Designing a helical minibinder against a STAS/SEC14 domain protein

This site posed a problem of shape: how to cover an uneven, largely nonpolar surface, where bulky aromatic rings alternate with small alanines, using side chains held on helices. The target was a STAS/SEC14 domain-containing protein from Rhodospirillales, possibly a single domain of it. All structures and changes in binding were computed, and none was confirmed by measurement.

Target sequence: MLEIQPESRGDFLSVCAIGKLTDRDYRKFGPQLDRLVAEHGRVRALIDMTEFEGWTARAAWMDFILGIRHWNDFERCALIGDRSWERASAAAINALSESNIRFFTANQRREAWIWTHEKEAH

Starting binder: DEEEEEAIYAFMGALAVLFKKLQAVRELRRRRRSGRASEEDEEEVARLAAEAIEALNEVIEFLREQGDDEGVEVAERMLSDLRSAIDDQ

Computed backbone of the complex, before any changes:
Amino acid sequence: MLEIQPESRGDFLSVCAIGKLTDRDYRKFGPQLDRLVAEHGRVRALIDMTEFEGWTARAAWMDFILGIRHWNDFERCALIGDRSWERASAAAINALSESNIRFFTANQRREAWIWTHEKEAH
Amino acid sequence: DEEEEEAIYAFMGALAVLFKKLQAVRELRRRRRSGRASEEDEEEVARLAAEAIEALNEVIEFLREQGDDEGVEVAERMLSDLRSAIDDQ
Repeated sequence: MLEIQPESRGDFLSVCAIGKLTDRDYRKFGPQLDRLVAEHGRVRALIDMTEFEGWTARAAWMDFILGIRHWNDFERCALIGDRSWERASAAAINALSESNIRFFTANQRREAWIWTHEKEAH
Repeated sequence: DEEEEEAIYAFMGALAVLFKKLQAVRELRRRRRSGRASEEDEEEVARLAAEAIEALNEVIEFLREQGDDEGVEVAERMLSDLRSAIDDQ
């Protein structure tokens, strides 16, 4: 399940990934992300994957397509998870060499929130 | 069950390879447009694009086996774009 959290507002998006993600989850989530990007341009995301248990094949494909569609639409993307998923998910999700994606543990949830709300100053 | 999980992990691996190759091709093509590309960069674009085509063909085969006709159509469009990138030397 992909659940948008009530902390989401403006260009900030908070999402929980719970259990095994299916194509139904992405069919629901995709249009919501499309609208947010259309209204705000680039978004700042915090994705809690601490209860994430993997993808079905169709969900993995849809996640990939969503990533391609929104290639440059994330200013900052924080992934919160445990150590066991870090290797498998990081290789599959960490597509850009840019430093706009960071991994955090559950103990670092406050740091993740702060980092996603930081604005760059010159 | 076990066979299904192995197929999904293999598919996820192919997607990760594909995404990484597409990212690299995109970055090198940006250098081309800005006039900063070397001859080694041009050869690297061709090599990475060929590798991406191979990964994409594996993805297409898996999507066909799943009966995902819309996914196949999208993937075949990506394939066409990659072939154009190689021809655009």

The 89-residue binder laid its first helix along the target from W55 to W71, while its second and third helices closed around the target's W61. Each step made several replacements in the incumbent, the best design up to then, and was compared with it.

For the F19Y/G71T variant, the predicted affinity improved. The binder's Y19 kept the phenylalanine's contacts with the target's F64, G67, I68 and W71. In helix 3, threonine rested against the target's W61, which glycine had only grazed, and may have filled a gap. Neither replacement was isolated, and both entered the incumbent.

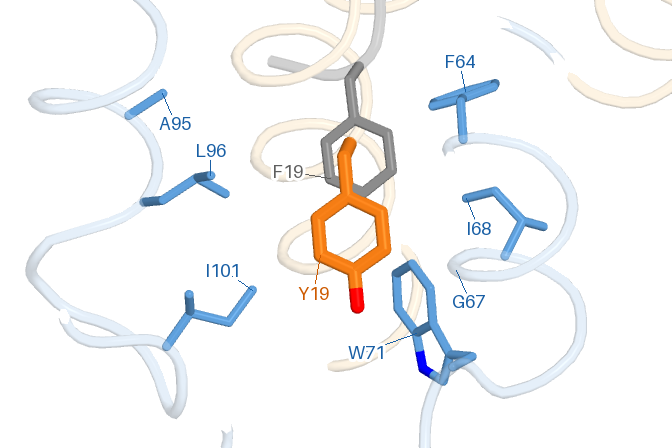
F19Y is shown with the old side chain in gray, the new one in orange and target residues, including F64, G67, I68 and W71, in blue. In every panel, a dashed line is a polar contact in that particular model; only those that persist from model to model count as bonds in the text.

In silico, the L63F/E70D variant's affinity declined relative to the incumbent. The larger ring in helix 2 reached the target's A57 as well as W61, but the binder's Q66 lost A57, suggesting crowding. Like glutamate, D70 only brushed the target's R58.

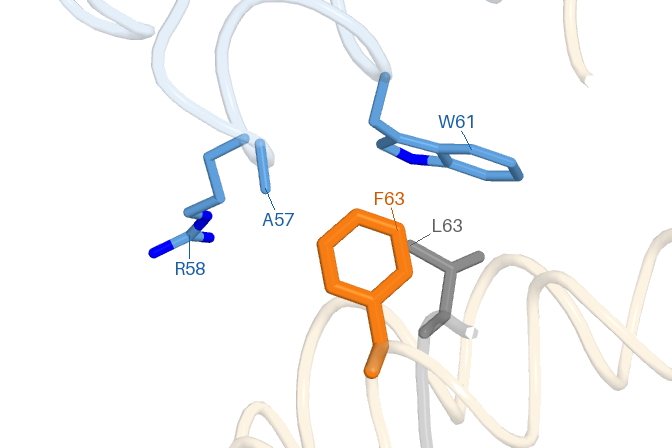
L63F is shown with the target's A57, R58 and W61.

With Q23L/R26L, the binder was predicted to hold the target about as well as before. Both leucines lay against the target's W71, as the polar residues had, while the binder's Y19 lost that tryptophan and V74 lost the target's W61. The pair was not kept.

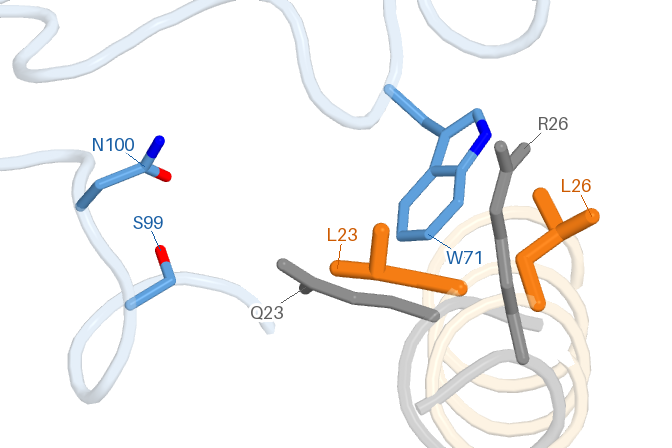
Q23L/R26L is shown with the target's W71, S99 and N100.

For the I8L/L15I variant, the predicted affinity fell sharply, and no reliable complex emerged. The binder's I8 had covered the target's W55 and A57, and L15 had sat among A60, W61 and F64. These isomers differ only in branching, so exact shape probably mattered at one or both positions.

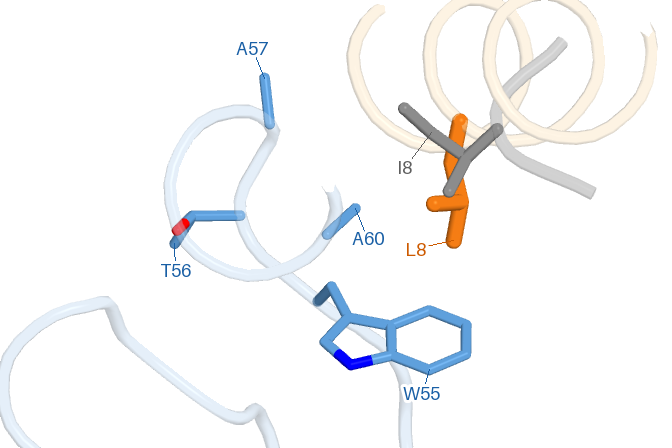
I8L is shown with the target's W55, T56, A57 and A60.

In silico, the E6R/L63F/M78L variant's affinity dropped below the incumbent's. Binder position 6 stayed clear of the target, and L78 met the target's F64 as methionine had. F63 spread over the target's A57, R58 and W61, and the binder's Q66 again lost A57. Added contacts elsewhere did not make up for the changes.

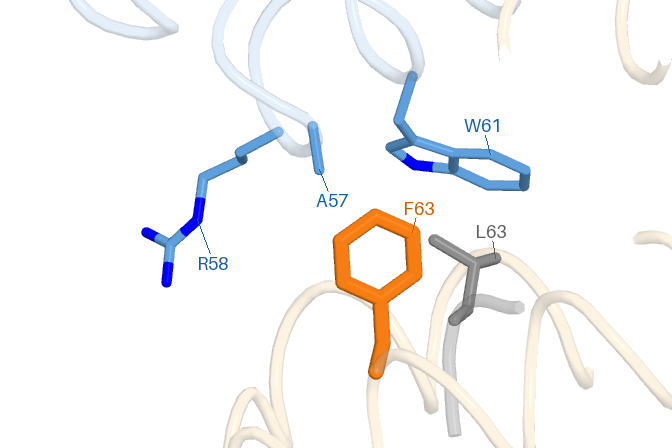
L63F is shown beside the target's A57, R58 and W61.

With F11Y/L15E, the binder was expected to bind far less avidly, and its placement became uncertain. Its F11 had rested on the target's A60. Glutamate put a charge where L15 had met the target's A60, W61 and F64, a likely desolvation cost, though the tyrosine's share was unknown.

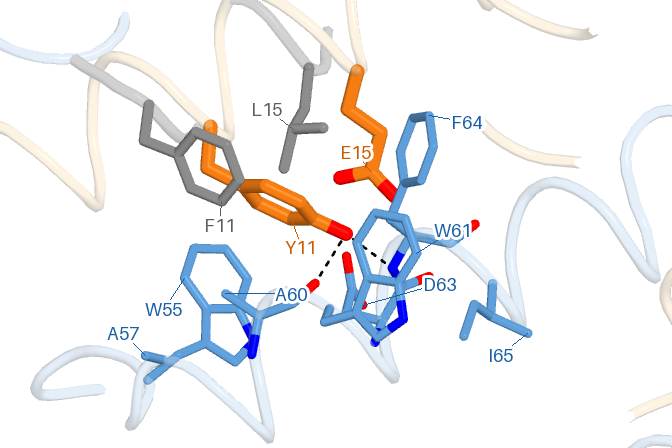
F11Y/L15E is shown with target residues including A60, W61, D63 and F64.

For the R26L/R31K variant, the computed affinity rose, and both replacements were carried forward. Leucine took over arginine's contact with the target's W71, plausibly a good nonpolar match for the indole, while binder position 31 remained off the interface. The binder's Y19 and Q23 lost W71, so contacts alone did not explain the gain. R26L had brought no net benefit when paired with Q23L.

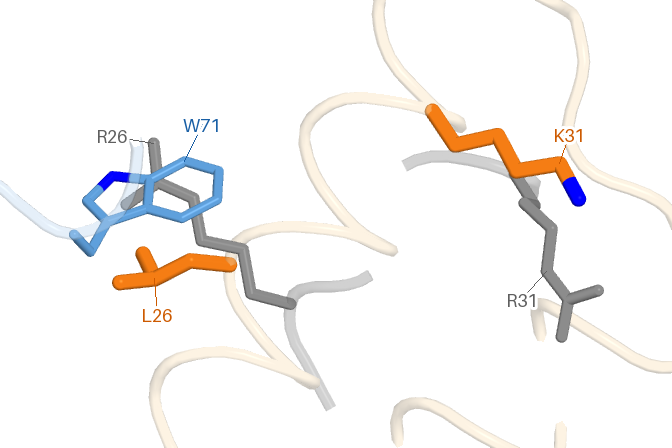
R26L/R31K is shown with the target's W71.

In silico, the M12F/K20I variant's affinity fell far below the incumbent's, with no dependable binding arrangement. The binder's M12 had touched the target's W55, and K20 had lain along L96. One replacement added a rigid ring and the other exchanged a flexible, charged chain for a branched one; this step could not separate their effects.

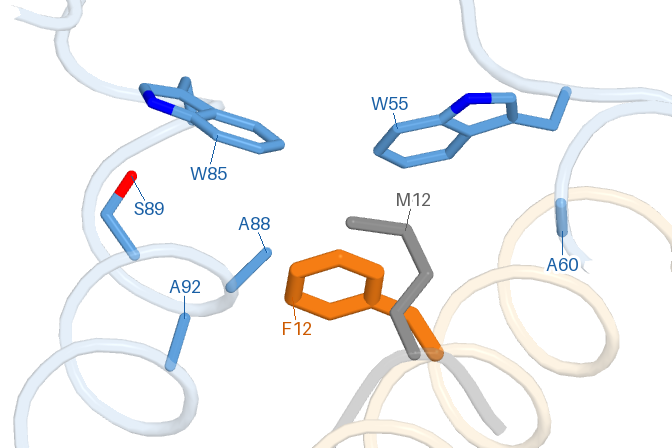
M12F is shown with target residues including W55, A60, S89 and A92.

With Y19S/R30A, the binder was predicted to bind less avidly. Serine kept the target's F64 but gave up G67 and I68, and alanine scarcely reached the target's W71, where arginine had rested. Both truncations probably left nonpolar surface uncovered.

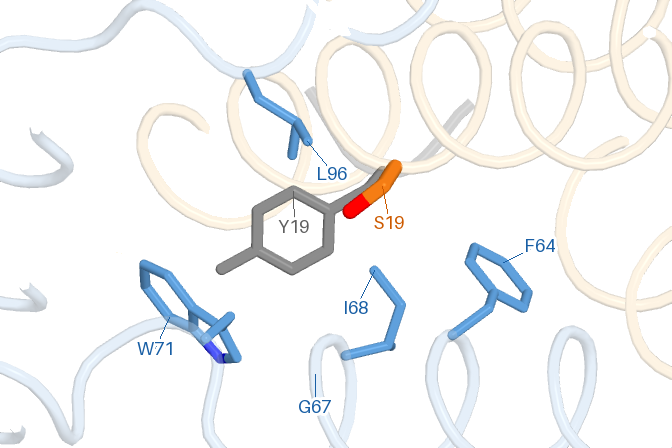
Y19S is shown with the target's F64, G67, I68, W71 and L96.

For the V17G/L26V/V59L variant, the predicted affinity dropped steeply, and no trustworthy complex formed. In the incumbent, V17 had skimmed the target's A95, L26 had covered W71 and V59 had met W61. Glycine could have loosened helix 1, valine shortened its reach, or leucine crowded the target's W61.

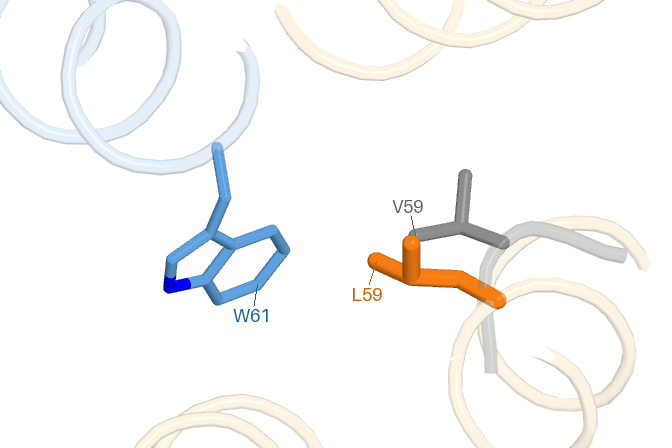
V59L is shown with the target's W61, the variant laid onto the earlier design's pose.

In silico, the Y9D/L15I variant's affinity was far below the incumbent's. The binder's Y9 had covered the target's W85 and A88, whereas aspartate only grazed S89. I15 kept the target's A60 and F64 but lost W61. This second large decline with L15I suggested that leucine's shape fitted better.

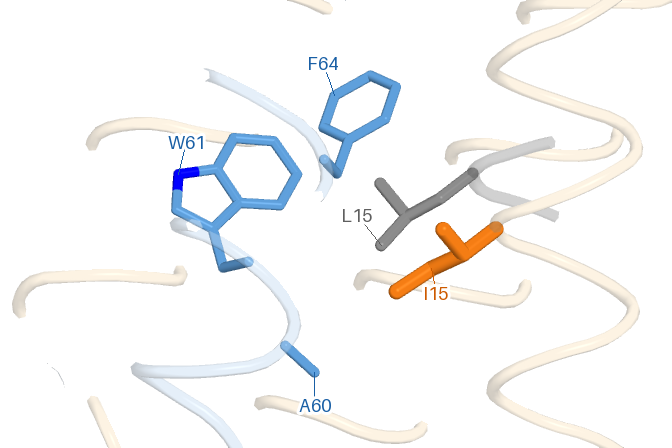
L15I is shown with the target's A60, W61 and F64.

With Y9H/L18V/L22V, the binder was expected to bind much less avidly. Histidine hydrogen-bonded to the backbone of the target's A88 but lost W85. V18 still touched the target's F64, while V22 kept I68 and lost F64. The new bond apparently could not offset the reduced nonpolar cover.

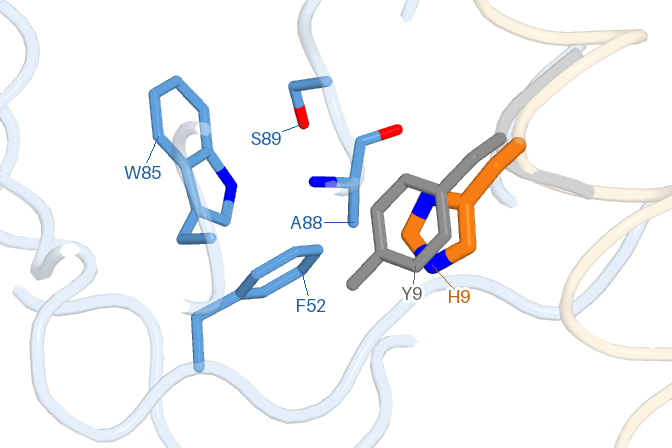
Y9H is shown with the target's F52, W85, A88 and S89.

For the M12F/R30L/S34R variant, the predicted affinity improved, and all three replacements joined the incumbent. F12 kept methionine's contact with the target's W55 and extended to S89 and A92, apparently filling the space between them. L30 replaced arginine against the target's W71, and binder position 34 made no lasting contact. Since phenylalanine was accommodated here, suspicion for the M12F/K20I decline shifted toward K20I.

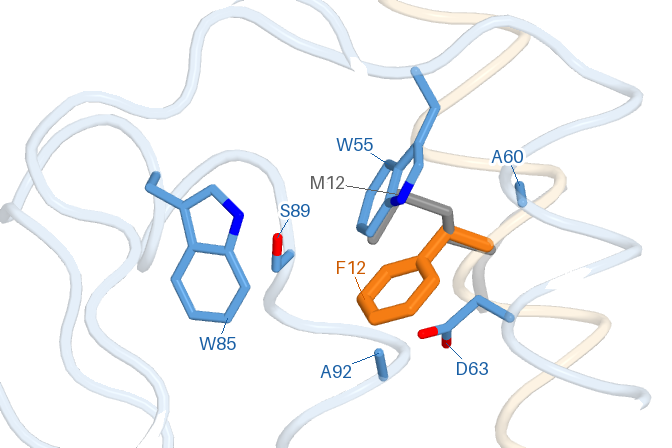
M12F is shown with target residues including W55, W85, S89 and A92.

In silico, the K20I/V74S variant's affinity declined steeply against the incumbent. The binder's K20 had by then formed a hydrogen bond to the backbone of the target's A95, which isoleucine could not make, although it touched L96. S74 gained a hydrogen bond to the target's W61, where valine had made little contact, but the binder's I8 and Y9 both left the target's W55.

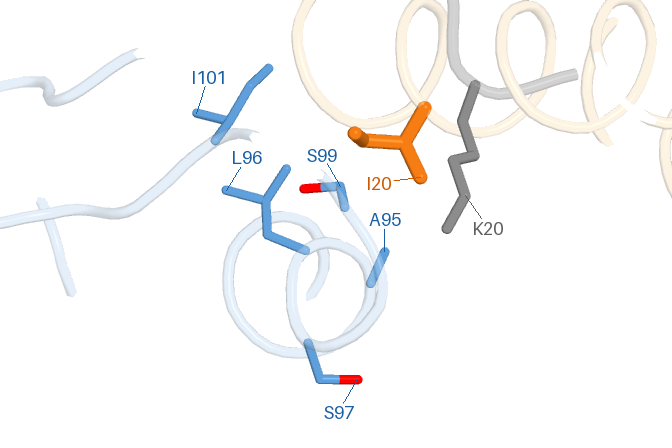
K20I is shown with target residues including A95, L96 and I101.

With Q23L/L63F/A75G, the binder was predicted to bind more weakly. Leucine forfeited the hydrogen bond that Q23 made to the backbone of the target's W71 in this incumbent, and glycine withdrew from the target's W61. F63 again spanned the target's A57, R58 and W61, while the binder's I8 and Y9 lost W55.

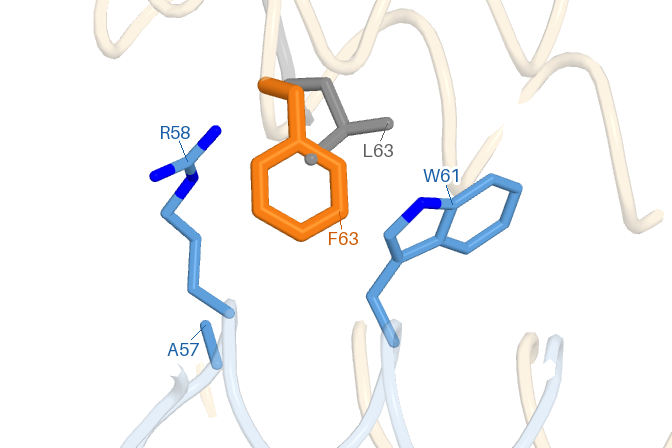
L63F is shown with the target's A57, R58 and W61, the old binder laid onto the new pose.

For the K20I/E27K/E54A variant, the computed affinity fell sharply. The binder shifted, and I20 had no stable contact to replace the bond to the target's A95. K27 lay on the target's W71 as glutamate had, and binder position 54 stayed off the interface. K20I was common to three large declines, though never tested alone.

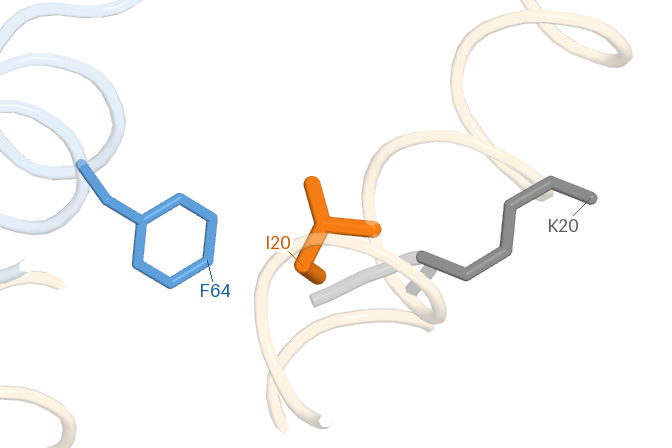
K20I is shown with the target's F64, the old binder laid onto the new pose.

In silico, the Y9R/V45L/M78L variant's affinity declined relative to the incumbent. Arginine kept the target's A88 but lost W55 and W85, suggesting again that tyrosine's ring suited this patch. L78 only brushed the target's F64, on which methionine had rested, and binder position 45 stayed remote. The binder's Q23 also lost its backbone hydrogen bond.

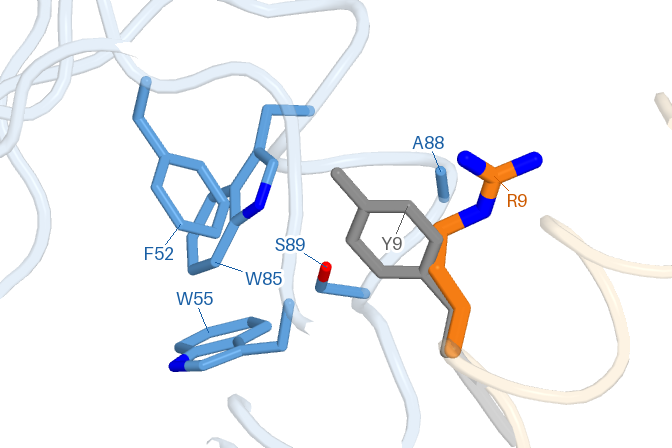
Y9R is shown with the target's F52, W55, W85, A88 and S89.

The best design carried M12F/F19Y/R26L/R30L/R31K/S34R/G71T. Its predicted binding was far better than the starting binder's, and its interface was modelled with confidence.

Final binder: DEEEEEAIYAFFGALAVLYKKLQAVLELRLKRRRGRASEEDEEEVARLAAEAIEALNEVIEFLREQGDDETVEVAERMLSDLRSAIDDQ

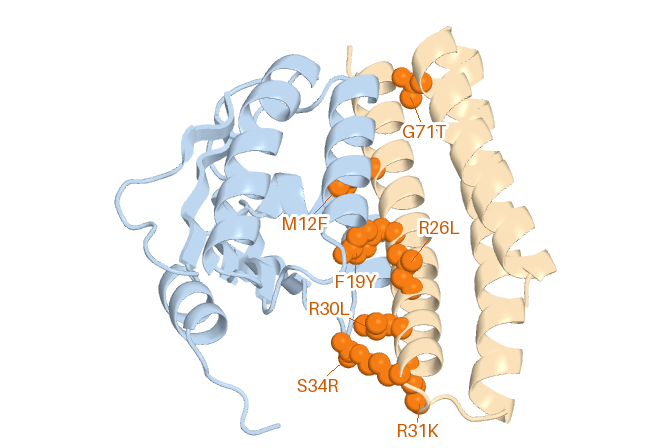
The final complex is shown with the target in pale blue, the binder in pale orange and side chains that differ from the start as orange spheres.

The predictions favored a long nonpolar face on helix 1. At one end, the binder's I8 and aromatic Y9 and F12 surrounded the target's W55, with Y9 also reaching W85. In the middle, the binder's F11, L15, L18, Y19 and L22 covered the stretch from the target's A60 to I68. At the other end, leucines at binder positions 26 and 30 suited the target's W71. From the other helices, the binder's V59, L63, T71 and A75 enclosed the target's W61, and M78 met F64. Polar residues held the edges: the binder's K20 and Q23 hydrogen-bonded to the target's backbone at A95 and W71, and its D68 and E70 formed salt bridges with the target's R58.

The predictions disfavored charge or altered branching at binder position 15, loss of tyrosine at 9, isoleucine at 20, phenylalanine at 63, leucine at 78 and shortened side chains facing the target's F64 and W71. Because replacements always came in groups, these preferences were inferences, firmest where they recurred. Overall, the predictions favored closely fitted cover of the target's aromatic rings, with the polar contacts at the rim preserved.